Designing a minibinder against an Adlercreutzia DUF2513 protein

The binder covers a patch of strands on the target, a DUF2513 domain-containing protein from Adlercreutzia, along with a neighbouring loop and one helix residue. This surface offers aromatic rings, small aliphatic and polar side chains, and a lysine.

Target sequence: MRRDMDLVRRILKDMAEAGGPLKASAFVTEGTTFEEVCYHFRIMDEAGLIKATVTYAGDAPYFAVASELTWEGNDFLATVESDTIWQKVKSRVAKATGDASFSVFKAVAVKMTEAAVMAGL

Starting binder, 63 residues: NREIIFDKPPFKISAKYLIKPLRTMAAIPGMKVRLDPEVLEDFTPEERKEVLSVYEKLQKKQQ

Computed backbone of the complex, before any changes:
């Protein structure tokens, strides 16, 4: 299962707006499965962006909750919250490497935000 | 004042698989857990008794 950075950003945005726990089922759509959301909760928890609980029966997840948006997760969101910045960050990372760690996405977003501010001066 | 409602999982599970995450979530400071009665429809009478016994004890500890 591969990482979808748009889903990562949507989870962070919804966590910030909700101000409380969100179930993985809240992110399931026709294009996004329950297992895919559970995978993202797990990797985002491992990365320290959220605190999440994912519970399995064998290999199958059956319960998942994102219980907390961490300080690091909120900080990451703040750097990529602008749709304009986000699209530029995704495009830049795709051109350079195809994919990158959360830290690299954040670093690129910070650089692009700095450039945008300076250009307006 | 954070709250999580346990409802039906995406597939049928036994009572012990529900009890584990119920305890885990209830242990989080400030987290309130609720159980949708619909979850119990697929359980045997003995399983319902076990789940409800655990649930009621957790509710008392939280309030």
């Amino acid at each position: 299962m591969r990482r979808d950075m748009d889903l990562v950003r949507r989870i962070l945005k919804d966590m910030a707006e909700a101000g409380g726990p969100l179930k993985a089922s809240a992110f399931v759509t026709e294009g996004t499965t329950f297992e895919e959301v559970c995978y993202h909760f797990r990797i985002m928890d491992e990365a320290g962006l959220i605190k999440a609980t994912v519970t399995y029966a064998g290999d199958a997840p059956y319960f998942a909750v994102a219980s907390e948006l961490t300080w690091e997760g909120n900080d990451f969101l703040a750097t990529v919250e602008s749709d304009t910045i986000w699209q530029k960050v995704k495009s830049r990372v795709a051109k350079a490497t195809g994919d990158a760690s959360f830290s690299v996405f954040k670093a690129v977003a910070v650089k692009m935000t700095e450039a945008a501010v300076m250009a307006g001066l | 004042n954070r709250e999580i409602i346990f409802d039906k999982p995406p597939f049928k599970i036994s009572a012990k698989y529900l009890i584990k995450p119920l305890r885990t979530m209830a242990a989080i400071p400030g987290m309130k857990v609720r159980l949708d009665p619909e979850v119990l429809e697929d359980f045997t009478p003995e399983e319902r008794k076990e789940v409800l016994s655990v649930y009621e004890k957790l509710q008392k500890k939280q309030q």

All structures and outcomes here are computed, and no experiment supports them. Mutations are always in the binder, and each candidate is built on and compared with the current lead, initially the starting design.

1. Problem: What does the loop mutation D7V do? Solution: It is predicted to diminish binding, and is dropped. Binder Asp7 forms a salt bridge with target Lys23, whereas the candidate has no reliable placement. Valine cannot pair with a positive charge, which probably explains the loss.

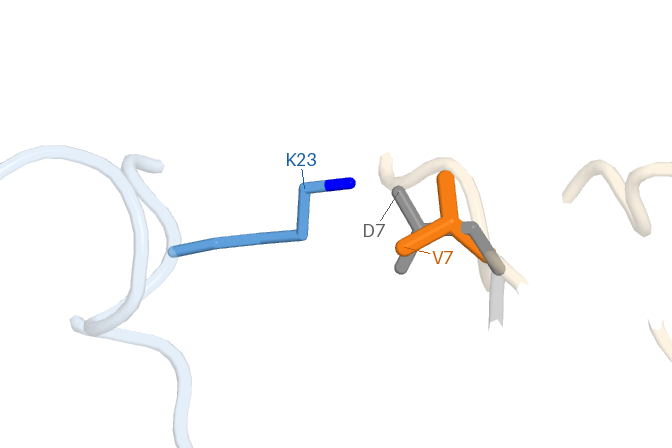
D7V laid onto the earlier pose near target Lys23, with the old side chain gray, the new one orange and target residues blue. Only one of the repeated predictions is pictured each time, with dashes for its possible hydrogen bonds; a bond that most other predictions lack is treated as absent in the text.

2. Problem: How does P10L+F11Y+P21I fare? Solution: This is a poorer predicted binder, so the start remains the lead. In the binder's loop, Pro10 rests on target Phe34 and Tyr62, and Phe11 on Ala57, Ala60, Pro61 and Tyr62. In helix 1, binder Pro21 meets target Phe63. The candidate's pose is uncertain. Removing two prolines may alter the backbone, but no mutation can be singled out.

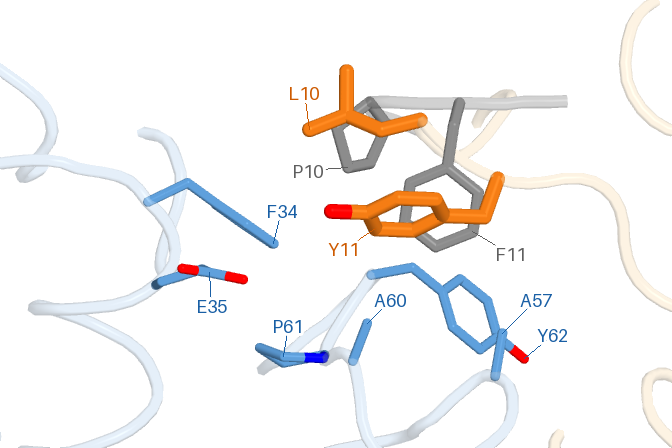
F11Y and P10L near target Phe34, Ala57, Ala60, Pro61 and Tyr62.

3. Problem: What follows from P9V, in the same loop? Solution: Computed binding goes down, and proline stays. Binder Pro9 only grazes target Tyr62, yet with valine no dependable pose emerges. So faint a contact hardly explains this, and the proline may instead help shape the loop.

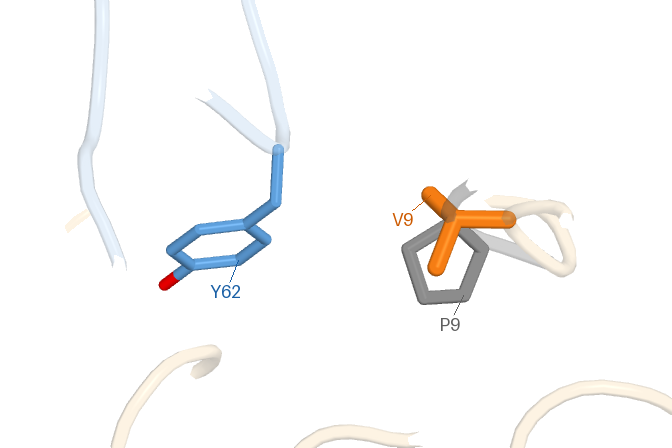
P9V beside target Tyr62.

4. Problem: How does F6L+Y17H compare? Solution: It outperforms the start in silico and becomes the current lead. In binder strand 1, Leu6 sits against target Phe63, as phenylalanine did. In helix 1, His17 keeps tyrosine's packing on target Ala57 and Tyr62 and the backbone hydrogen bond to Tyr62. Binder Pro9 and Pro21 now also pack against Tyr62. The smaller side chains may allow a closer fit, though their separate effects are unknown.

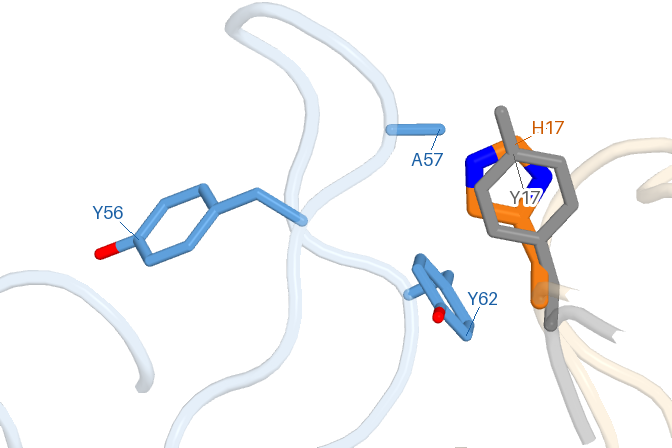
Y17H with target Tyr56, Ala57 and Tyr62.

5. Problem: What happens with R2E, in strand 1? Solution: Predicted binding falls sharply, and the mutation is discarded. Binder Arg2 lies against target Pro21, while the glutamate candidate cannot be placed with confidence. Glutamate is shorter and reverses the charge, and either difference could matter.

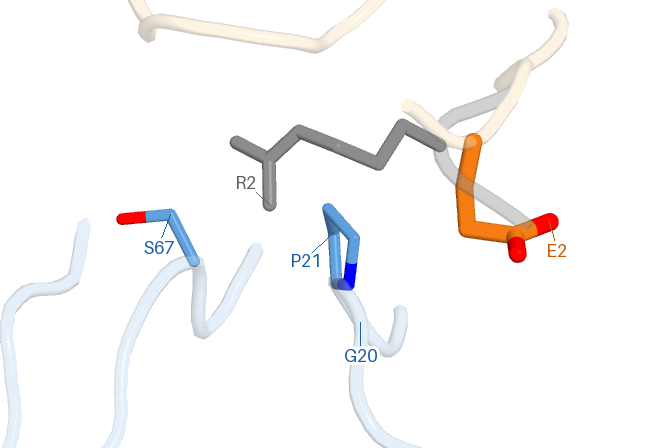
R2E near target Gly20, Pro21 and Ser67.

6. Problem: What is the effect of H17A? Solution: It is predicted to be tolerated, with no real change, and the lead keeps histidine. Binder Ala17 loses the packing on target Ala57 and Tyr62 but retains the backbone hydrogen bond to Tyr62. The ring therefore seems dispensable.

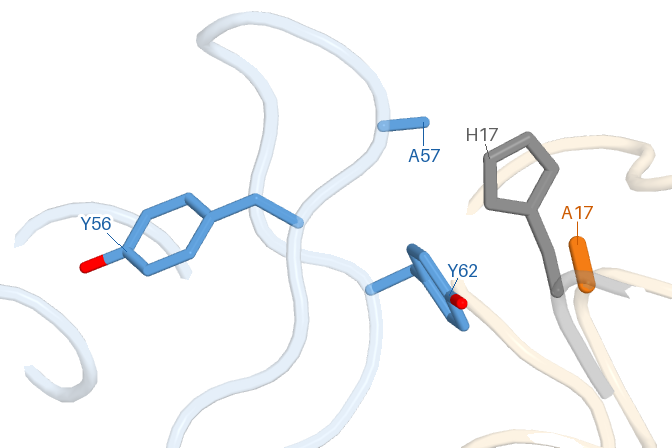
H17A with target Tyr56, Ala57 and Tyr62.

7. Problem: Where does F11I+P21A+I28M leave the design? Solution: It is predicted to boost binding greatly, and all three mutations enter the lead. Binder Ile11 keeps target Ala60 and Tyr62 but gives up Ala57 and Pro61. Binder Ala21 keeps Tyr62 and loses Phe63. Binder Met28 reaches target Val65, where isoleucine only brushed Ser67, and binder Thr24 gains target Thr55. Smaller residues at 11 and 21 may let helix 1 settle against the strands, but the credit cannot be divided here.

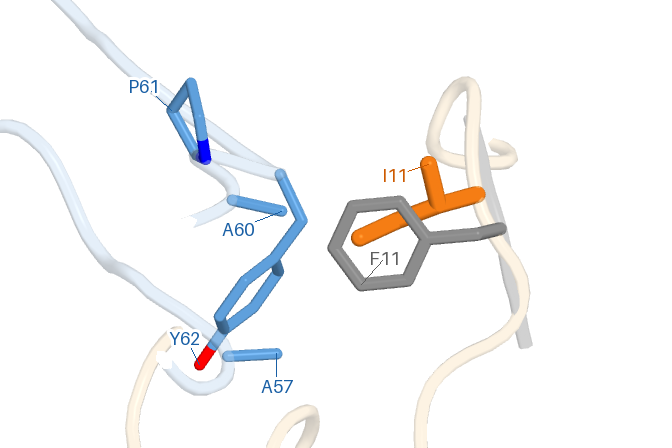
F11I among target Ala57, Ala60, Pro61 and Tyr62.

8. Problem: What does H17V+A21Q+M25V do in helix 1? Solution: It underperforms badly in silico and is set aside, with no trustworthy pose. In the lead, binder His17 and Ala21 contact target Tyr62, and Met25 spans target Thr53, Phe63 and Val65. Glutamine may crowd the interface, and valine lacks methionine's reach, but any of the three could be responsible.

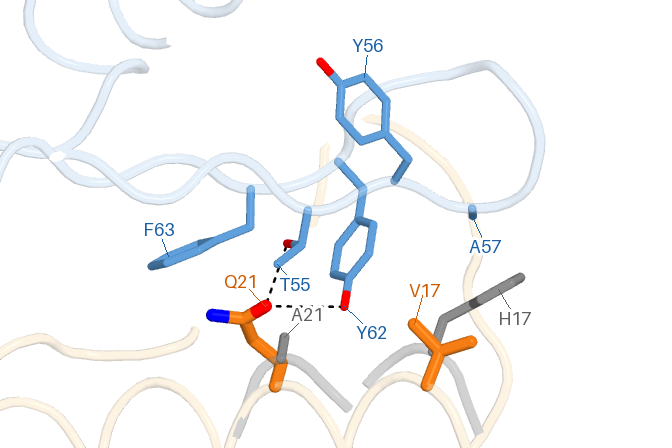
A21Q and H17V near target Thr55, Ala57, Tyr62 and Phe63.

9. Problem: How does E38S+K60R, in helices 2 and 3, perform? Solution: Computed binding stays about level, and the lead is unchanged. Neither binder position touches the target consistently, before or after, which fits the neutral result.

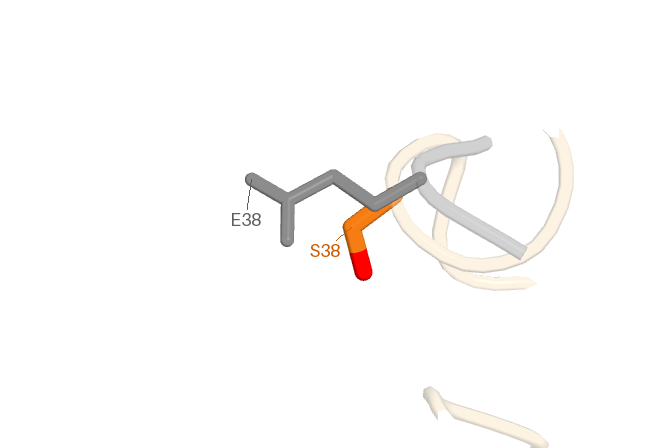
E38S, with no target residue close enough to be drawn.

10. Problem: What comes of L6R? Solution: It is predicted to be very damaging, so leucine stays. Binder Leu6 leans on target Phe63, and with arginine the docking becomes uncertain. Phenylalanine and leucine both make this contact, suggesting that it suits a nonpolar side chain better than a charged one.

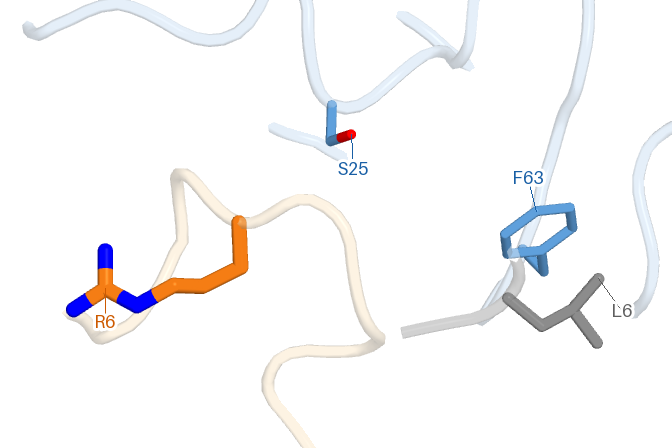
L6R laid onto the earlier pose near target Ser25 and Phe63.

11. Problem: How does I5W+M28S fare? Solution: It is a much poorer predicted binder and is not kept. Binder Trp5 preserves the backbone hydrogen bond to target Lys23. Binder Ser28 loses methionine's contact with target Val65 and only skims Thr53 and Ser67. Binder Met31 picks up Val65, but binder Arg2 loses a hydrogen bond to the backbone of target Ser67. This end of the interface appears to shift, through either mutation or both.

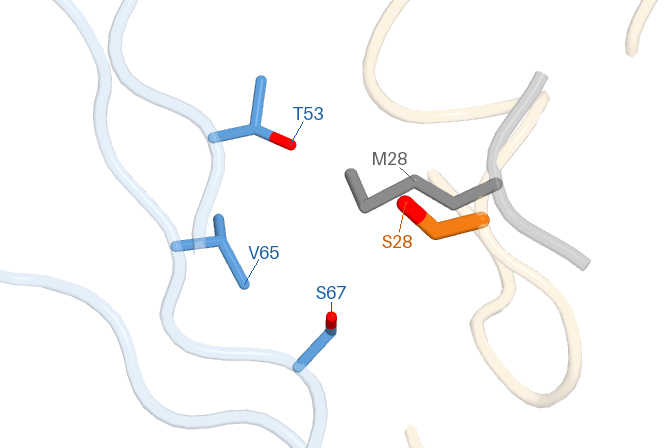
M28S near target Thr53, Val65 and Ser67.

12. Problem: What is the result of E3R+H17V+K20R? Solution: Computed binding drops steeply, and the lead stands. Binder Glu3 and Lys20 make only glancing contact with target Pro21 and Tyr62, respectively, while His17 packs on target Ala57 and Tyr62. The candidate has no settled pose. Valine's branching is unfavorable in helices, but the two arginines could also contribute.

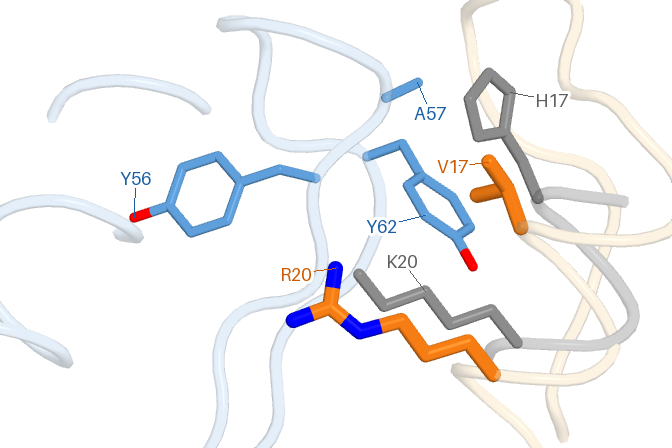
H17V and K20R near target Tyr56, Ala57 and Tyr62.

13. Problem: What does D7P do? Solution: It is predicted to diminish binding severely, and aspartate stays. No convincing complex is modelled. Like valine, proline cannot replace binder Asp7's salt bridge to target Lys23, and it also restricts the backbone. Both results point to the value of the charge pair.

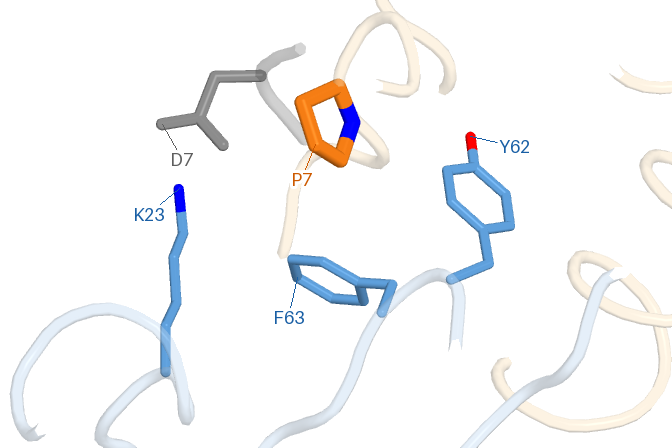
D7P near target Lys23, Tyr62 and Phe63.

14. Problem: How does I11R+I13F+H17K compare? Solution: It underperforms the lead by a wide margin in silico and is dropped. Binder Ile11, Ile13 and His17 all press against target Tyr62, and the candidate's placement is unresolved. Two positive charges and a bulky ring may together disrupt this largely nonpolar cluster.

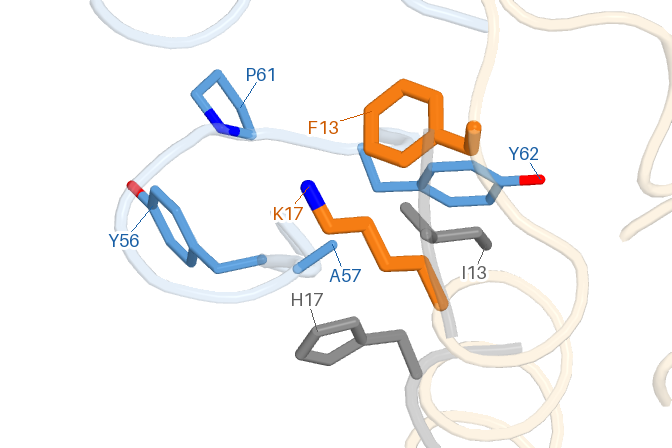
H17K and I13F near target Ala57, Pro61 and Tyr62.

15. Problem: What happens with E3Y+P9R? Solution: The pair is predicted to be highly damaging and is left behind. Binder Glu3 scarcely meets target Pro21, whereas binder Pro9 packs against target Tyr62. The candidate lacks a reliable pose. The earlier valine result makes losing Pro9 a plausible cause, though the tyrosine is not cleared.

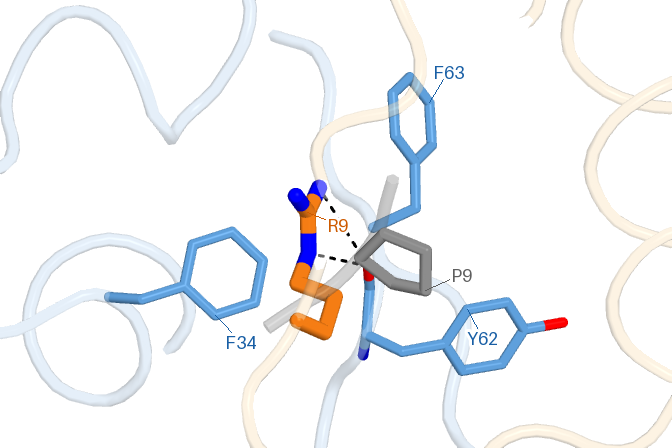
P9R near target Phe34, Tyr62 and Phe63.

16. Problem: What is the effect of I4E, in strand 1? Solution: Computed binding goes down heavily, so isoleucine remains. Binder Ile4 nestles among target Pro21, Lys23 and Val65, and the glutamate candidate cannot be confidently docked. Despite the nearby lysine, this site probably calls for hydrophobic packing.

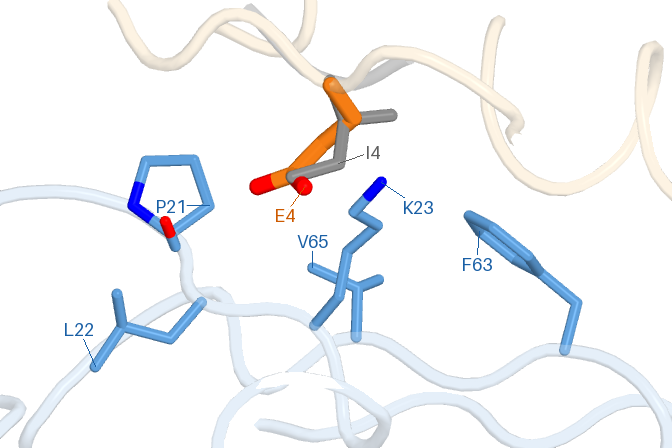
I4E laid onto the earlier pose near target Pro21, Lys23 and Val65.

17. Problem: How does D7W+K20R+A21R perform? Solution: This is a far poorer predicted binder, and none of its mutations is kept. Its pose is undetermined. Tryptophan removes binder Asp7's salt bridge to target Lys23. Arginines replace binder Lys20, which grazes target Tyr62, and Ala21, which packs against it. Lost charge pairing and crowding are both plausible causes.

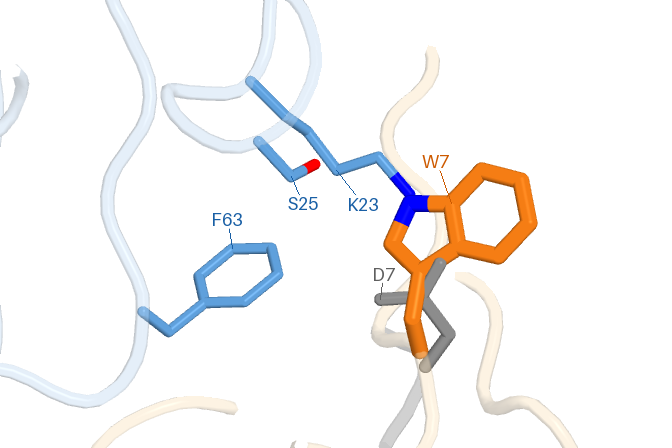
D7W laid onto the earlier pose near target Lys23, Ser25 and Phe63.

18. Problem: What follows from M28I, which restores the starting residue? Solution: It is predicted to be advantageous and gives the new lead. Binder Met28 packs against target Val65, while Ile28 only lightly touches Thr53, Val65 and Ser67, so the contacts do not explain the gain. The result suggests that candidate 7 owed its advance to F11I, P21A or both.

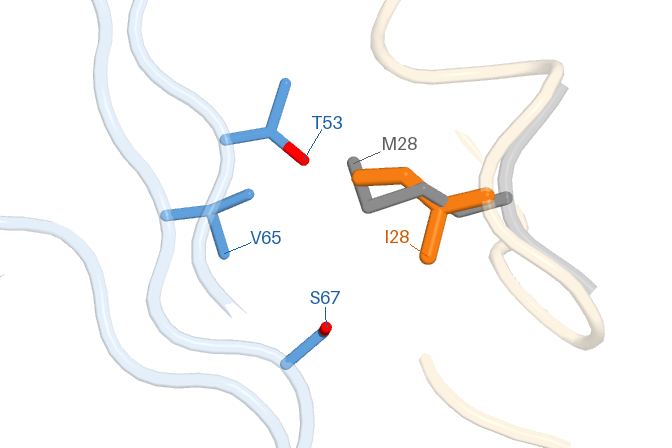
M28I near target Thr53, Val65 and Ser67.

19. Problem: How does P10W+H17V fare? Solution: It strongly underperforms in silico, and the lead holds. Binder Trp10 keeps target Phe34 and adds a hydrogen bond to the backbone of target Pro61, but loses proline's packing on Tyr62. Binder Val17 retains both contacts with Tyr62 and loses Ala57. Alanine also lost Ala57 without penalty, so the altered loop or valine's branching seems a likelier cause.

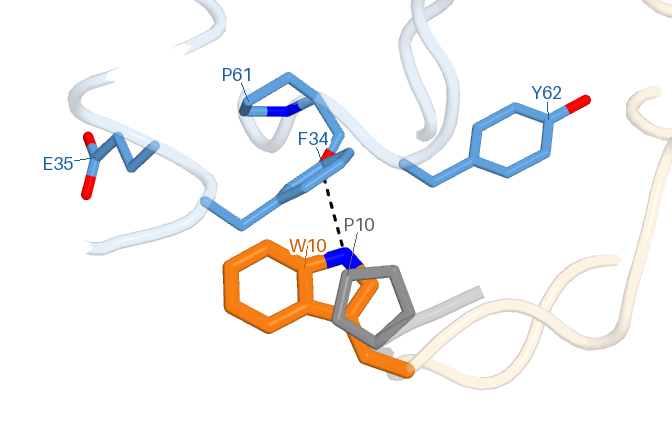
P10W near target Phe34, Pro61 and Tyr62.

The best design overall is candidate 18, which carries F6L+F11I+Y17H+P21A. It has a confidently modelled interface and is a far better predicted binder than the start.

Final binder: NREIILDKPPIKISAKHLIKALRTMAAIPGMKVRLDPEVLEDFTPEERKEVLSVYEKLQKKQQ

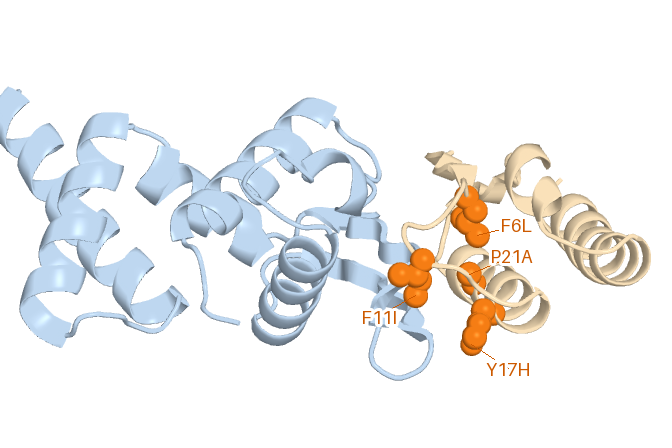
The final complex, with the target pale blue, the binder pale orange and side chains that differ from the start as orange spheres.

For this target, the predictions favor compact, mostly nonpolar side chains around its Tyr62 and Phe63. The binder's loop supplies Pro9, Pro10, Ile11 and Ile13. Helix 1 adds a small Ala21, Leu18 against target Phe63, Thr24 against target Thr55, and a long Met25 across target Thr53, Phe63 and Val65. Binder position 17 keeps its backbone hydrogen bond to target Tyr62 with either histidine or alanine.

In and just after strand 1, the predictions favor binder Arg2 beside target Pro21 and Ser67, hydrophobic residues at 4 and 6, and Asp7 paired with target Lys23, which also hydrogen-bonds to the backbone of binder Ile5. At binder position 28, isoleucine is preferred to methionine.

The computed results argue against glutamate at binder positions 2 or 4, arginine at 6, and replacing Asp7 with an uncharged residue or giving up Pro9. Replacing Pro10, valine at 17 and long polar residues at 21 also deserve caution, although these appear only in combination with other mutations.